User: The target is a bacterial HTH HARE-type domain-containing protein, paired with a 94-residue minibinder. What is its binding site like?

Target: MEIAHNVLNDTGKPLHVTEIVQLAKKTYDVHLDRDSIVSAILKKIKAGKTFIRTAPNTFALKAYTPGKGGRHDN

Starting binder: SRREVESLISEAKSLETKLESLKKEAKRYKASDSAGLLIDLALKDSEELRQAYKKNGATPEVLAMALDVVEGMEKTFSSVRAKVEAAKAAAANQ

Predicted starting complex, target first:
Amino acid sequence: MEIAHNVLNDTGKPLHVTEIVQLAKKTYDVHLDRDSIVSAILKKIKAGKTFIRTAPNTFALKAYTPGKGGRHDN
Amino acid sequence: SRREVESLISEAKSLETKLESLKKEAKRYKASDSAGLLIDLALKDSEELRQAYKKNGATPEVLAMALDVVEGMEKTFSSVRAKVEAAKAAAANQ
């Protein structure tokens, strides 16, 4: 079950792990343990899939691109 | 304040030492397949806190980050420690 994916997709922005837990409960009636969510996300990040870490305790979907309105040709 | 952030960074460095030792114990006792991942995240968060302080100084945002990082490191330490103690007890009963 990809509750963390759904929560991040619903908001369209990076979320702190506590926000992910809160929205999983509020939106999907799913009570997730912090370590379980974080370890599942980290497994996907390690595989290069689905999620990225953007700041301490904070995760987003891999497709998230902050401030993407301009140039970014590096 | 600067002193508050520096105190929290010092606390985080103390937790890094404890987490490194706990990571080795967790591997030795095969206590949890996620322990290494969780500890590595905590260590990375501590490093990023130090970099944020170095770059930005003791802003309210860096203070909030410091509090969050230390709290997260403490939670990870407590949960992995509990799993290691359970695995050590199980091994002793063999």

Model: The site combines a helical face, including Arg34, Asp35, Val38, Ser39, Leu42 and Lys43, with strand residues Arg53 and Phe59 and loop residues His16, Pro56 and Asn57. The binder's second and third helices cover it. All structures and binding effects here are predictions, not experimental findings.

User: What do the binder substitutions V69G and G72Q do?

Model: They are predicted to be neutral, so the starting binder remains the working design. Gly69 loses valine's packing on target Pro56, while Gln72 meets target His16 and Asn57 and hydrogen-bonds to Arg34. Loss and gain may cancel.

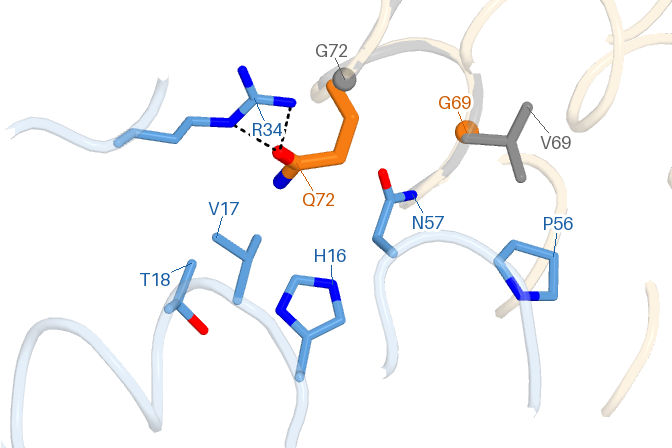
G72Q and V69G, old side chains gray and new orange, with target His16, Arg34, Pro56 and Asn57 in blue. Dashes in these pictures mark polar contacts in a single prediction; the description keeps to bonds found in a majority of the models.

User: And L38F with D68S?

Model: Predicted affinity falls sharply, and no reliable pose emerges. Leu38 rests against target Asp35, Val38 and Ser39, while Asp68 hydrogen-bonds to target His16 and Asn57. Phenylalanine may be too bulky, or serine too short.

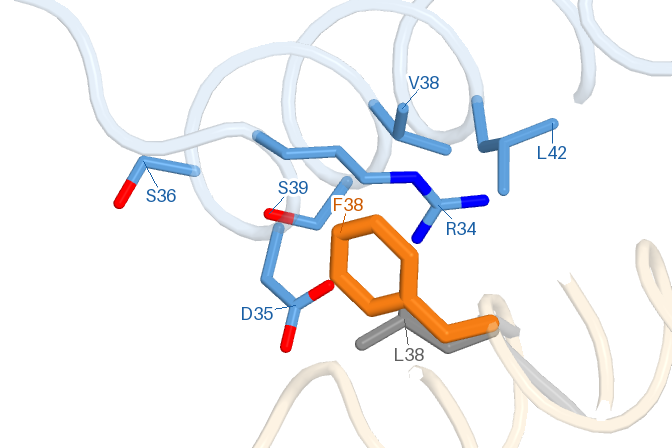
L38F overlaid on the earlier pose, near target Asp35, Val38 and Ser39.

User: What about D68G and K75M?

Model: This candidate is predicted to bind more weakly. Met75 packs against target Arg34, which lysine only grazes, but Gly68 loses target His16 and reaches Asn57 only through its backbone. The new packing apparently cannot compensate.

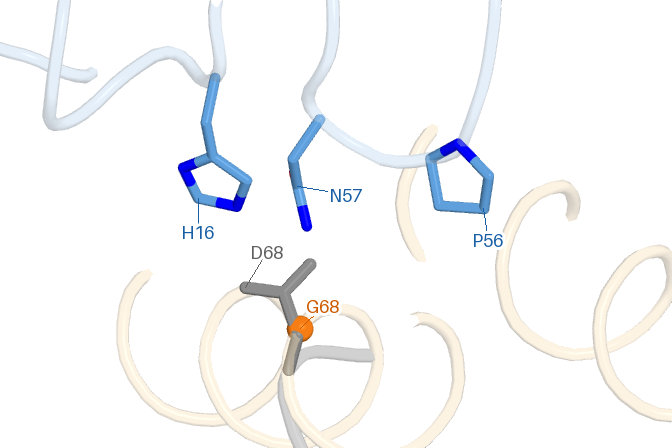
D68G beside target His16, Pro56 and Asn57.

User: How do K44E and D45N fare?

Model: Predicted affinity rises, making this the working design. Glu44 forms a salt bridge with target Arg53, replacing a like-charged lysine. Asn45 trades aspartate's salt bridge for hydrogen bonds to target Arg53 and Asn57, including the latter's backbone. Its amide can both donate and accept, though either substitution could carry the gain.

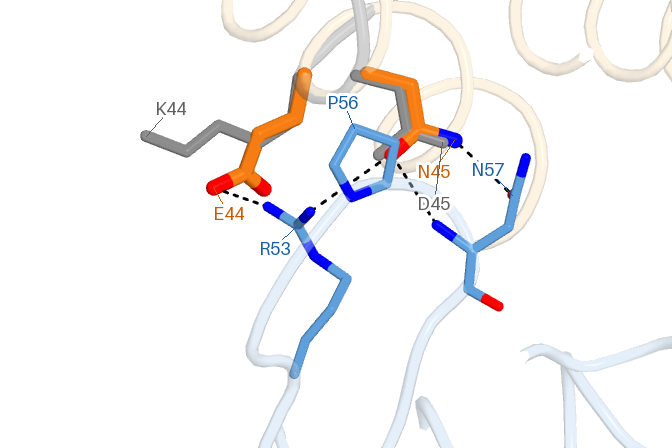
D45N and K44E with target Arg53, Pro56 and Asn57.

User: What follows from L41Y and E44K?

Model: They are predicted to be strongly deleterious. Tyr41 touches more of the target than leucine, adding Val38, Asn57 and Phe59, but Lys44 gives up the bridge to target Arg53. Extra contacts need not mean a better fit.

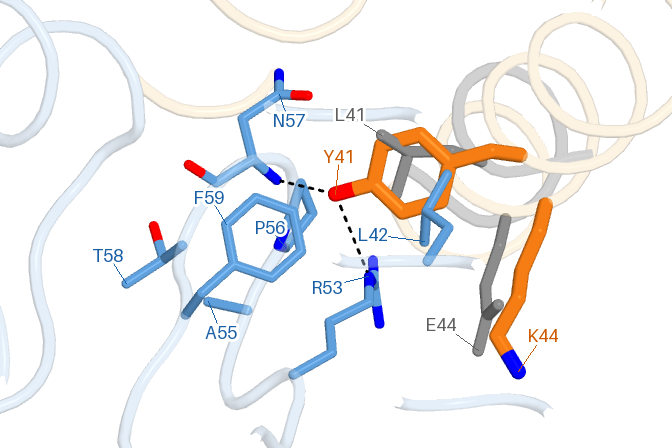
L41Y and E44K near target Leu42, Arg53, Asn57 and Phe59.

User: And D33S, L41V and D68L?

Model: Predicted affinity falls steeply, leaving the pose uncertain. Asp33 is peripheral, but Val41 may fall short of target Leu42, and Leu68 cannot reproduce aspartate's side-chain hydrogen bonds.

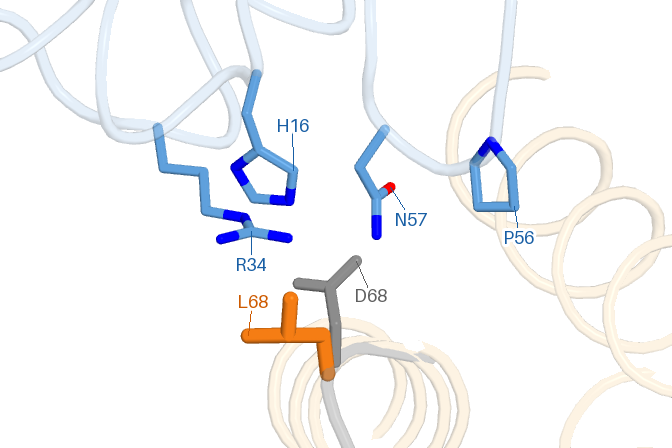
D68L placed on the earlier pose, beside target His16 and Asn57.

User: What about S32T, K54E and D68E?

Model: They are predicted to diminish binding. Binder positions 32 and 54 make no lasting target contact, and Glu68 keeps aspartate's partners, so the contacts leave this unexplained.

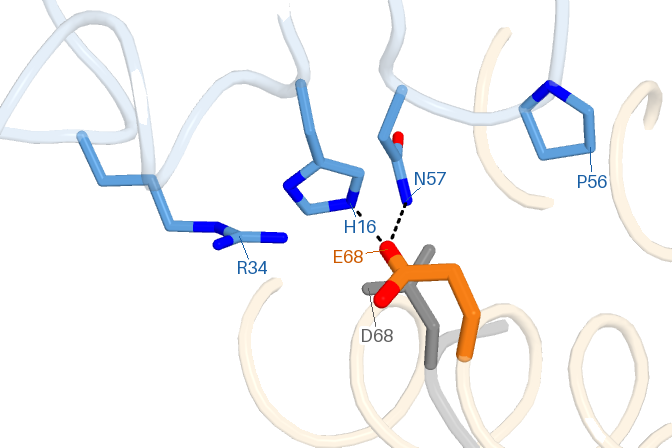
D68E with target His16 and Asn57.

User: How does a candidate with L38I and E48Q do?

Model: It is predicted to bind more weakly. Isoleucine, branching nearer the backbone, loses leucine's contact with target Val38. Gln48 reduces a salt bridge with target Arg53 to a hydrogen bond. Either could matter.

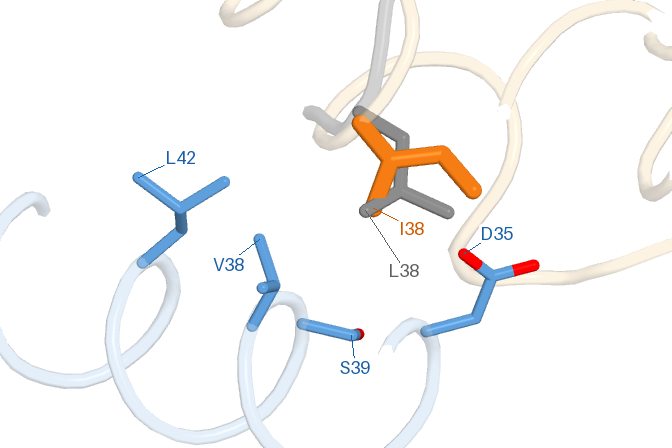
L38I against target Asp35, Val38 and Ser39.

User: And L37M, L38M and N45H?

Model: The set is predicted to be strongly deleterious, with no dependable pose. Flexible methionines may fit the target helix less snugly than the leucines, and histidine may disrupt Asn45's hydrogen bonds.

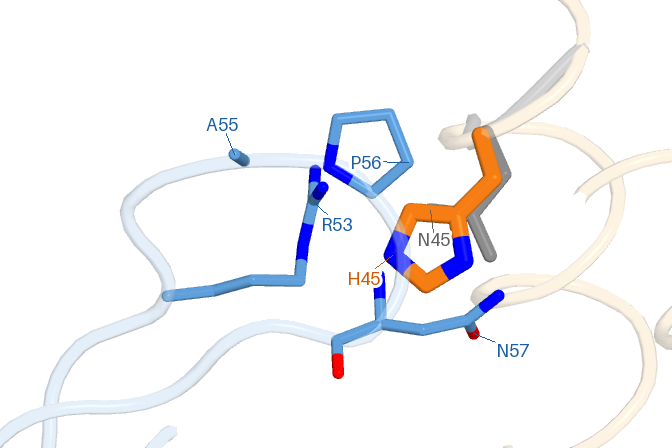
N45H superimposed on the earlier pose, near target Arg53 and Asn57.

User: What do N45Y, E48D and K75E do?

Model: Predicted affinity falls greatly, and the binder's placement is unclear. Glu75 would remove a like-charge pairing with target Arg34, but tyrosine may be too large for Asn45's place beside target Pro56.

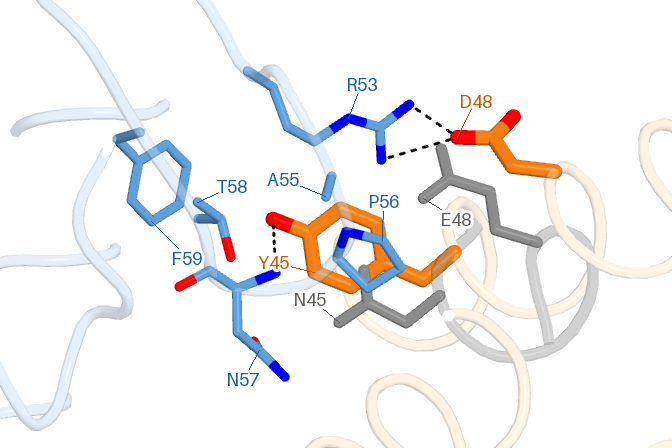
N45Y and E48D with target Arg53, Pro56 and Asn57.

User: How about S34D, E44K and N45D?

Model: These are predicted to diminish binding. Asp34 gains a hydrogen bond to target Ser39 and a salt bridge to target Lys43. That apparently cannot offset the reversions, which move the target Arg53 bridge back to Asp45 and lose that position's bonds to target Asn57.

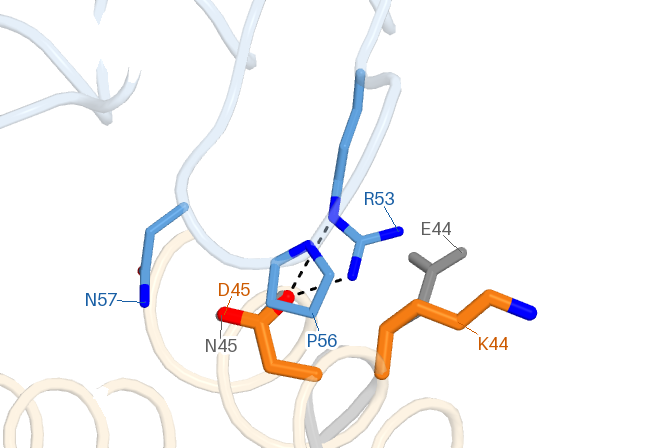
N45D and E44K near target Arg53 and Asn57.

User: And E44K with D68E?

Model: This candidate is predicted to bind far more weakly and has no trustworthy pose. Lysine replaces a salt-bridge partner of target Arg53 with a like charge, and the longer Glu68 may add strain.

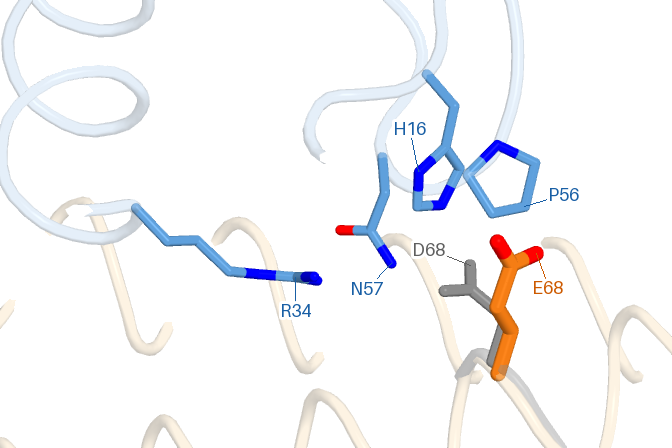
D68E laid over the earlier pose, beside target His16 and Asn57.

User: What about D33E and E48D?

Model: They are predicted to be beneficial, and both join the working design. Glu33 still only brushes target Lys43, and Asp48 keeps target Arg53 and Pro56. Binder Leu41 shifts from target Arg53 to Phe59, so the shorter acid may seat the helix better, though its effect is not isolated.

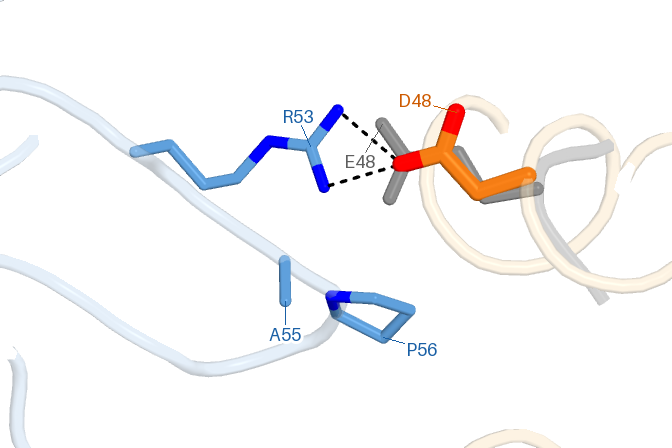
E48D with target Arg53, Ala55 and Pro56.

User: How do G36V, E44L and G72S fare?

Model: They are predicted to boost binding and are carried forward. Leu44 packs against target Arg53 in place of a salt bridge, and Ser72 adds a hydrogen bond to target Asn57. Binder Lys75 no longer sits close to like-charged target Arg34. Val36 makes no steady target contact but may stiffen its helix. Their separate contributions are unknown.

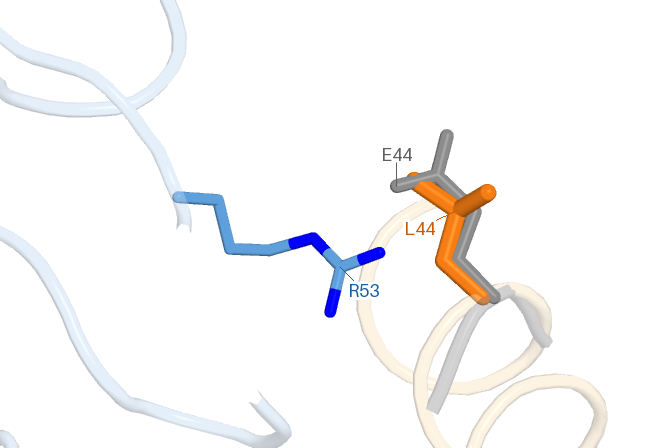
E44L beside target Arg53.

User: And L37P with M65Q?

Model: Predicted affinity falls sharply. Pro37 keeps target Leu42 but loses Lys43, while Gln65 still meets target Pro56. Proline lacks a backbone amide hydrogen and may distort the helix.

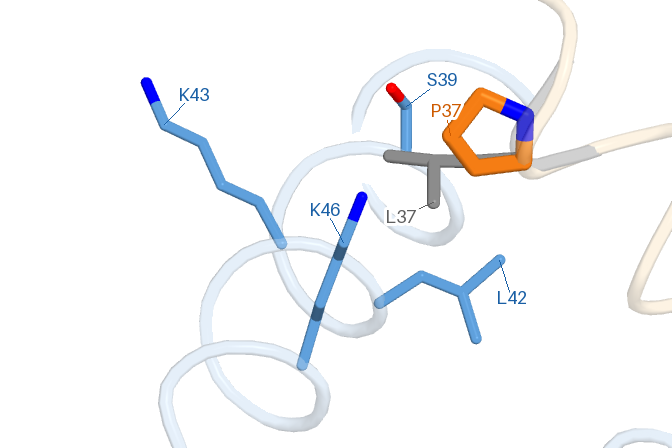
L37P near target Leu42 and Lys43.

User: What about L37V, D48H and D68E?

Model: They are predicted to diminish binding greatly, with no settled pose. Valine may not span target Leu42 and Lys43 as leucine does, histidine removes an acid facing target Arg53, and Glu68 may fit less well.

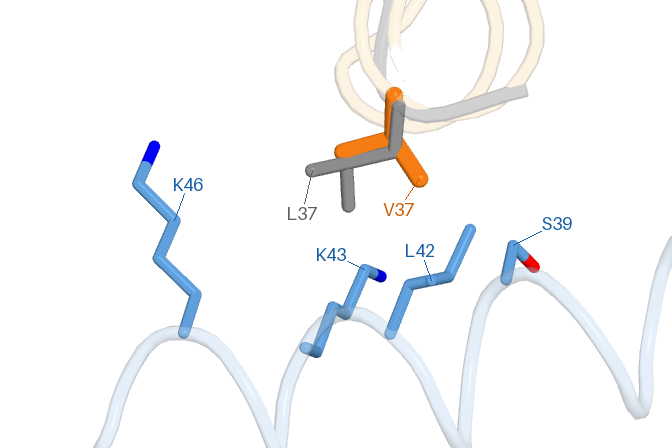
L37V overlaid on the earlier pose, near target Leu42 and Lys43.

User: And N45V with D48I?

Model: The pair is predicted to be strongly deleterious, and the pose is unresolved. These hydrophobic side chains cannot make the polar bonds to target Arg53 and Asn57, which probably explains the loss.

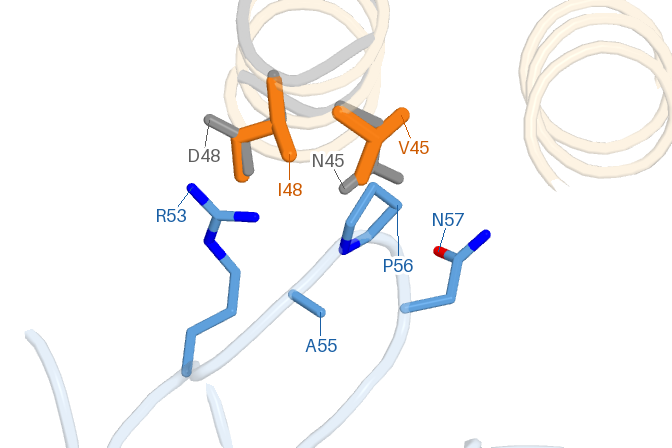
N45V and D48I placed on the earlier pose, with target Arg53, Pro56 and Asn57.

User: Which candidate is best overall, and what does this target want?

Model: The best carries D33E, G36V, K44L, D45N, E48D and G72S. It is predicted to bind far more tightly than the starting binder, with a confidently modelled interface.

Final binder: SRREVESLISEAKSLETKLESLKKEAKRYKASESAVLLIDLALLNSEDLRQAYKKNGATPEVLAMALDVVESMEKTFSSVRAKVEAAKAAAANQ

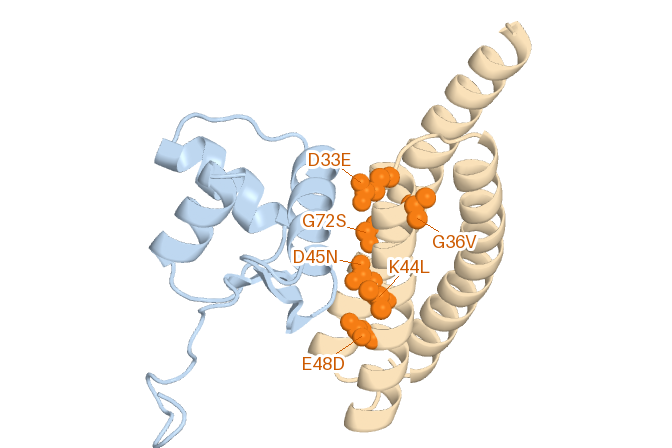
The final complex, target pale blue and binder pale orange, with side chains changed from the start as orange spheres.

The predictions favor leucines at binder positions 37, 38 and 41 against the target's helical face and Phe59. Around target Arg53, they favor a small amide at 45 that also reaches target Asn57, an acid at 48, and leucine or glutamate at 44. On the binder's third helix, they favor Asp68 bonding to target His16 and Asn57, supported by Ser72, with Met65 and Val69 covering target Pro56. Binder Ser34 and Ser79 add hydrogen bonds to the target helix.

They disfavor candidates with lysine at 44, proline at 37, aromatic or hydrophobic residues at 45, no acid at 48, or any tested replacement of Asp68, even glutamate. Because the substitutions come in groups, each single-position preference remains an inference.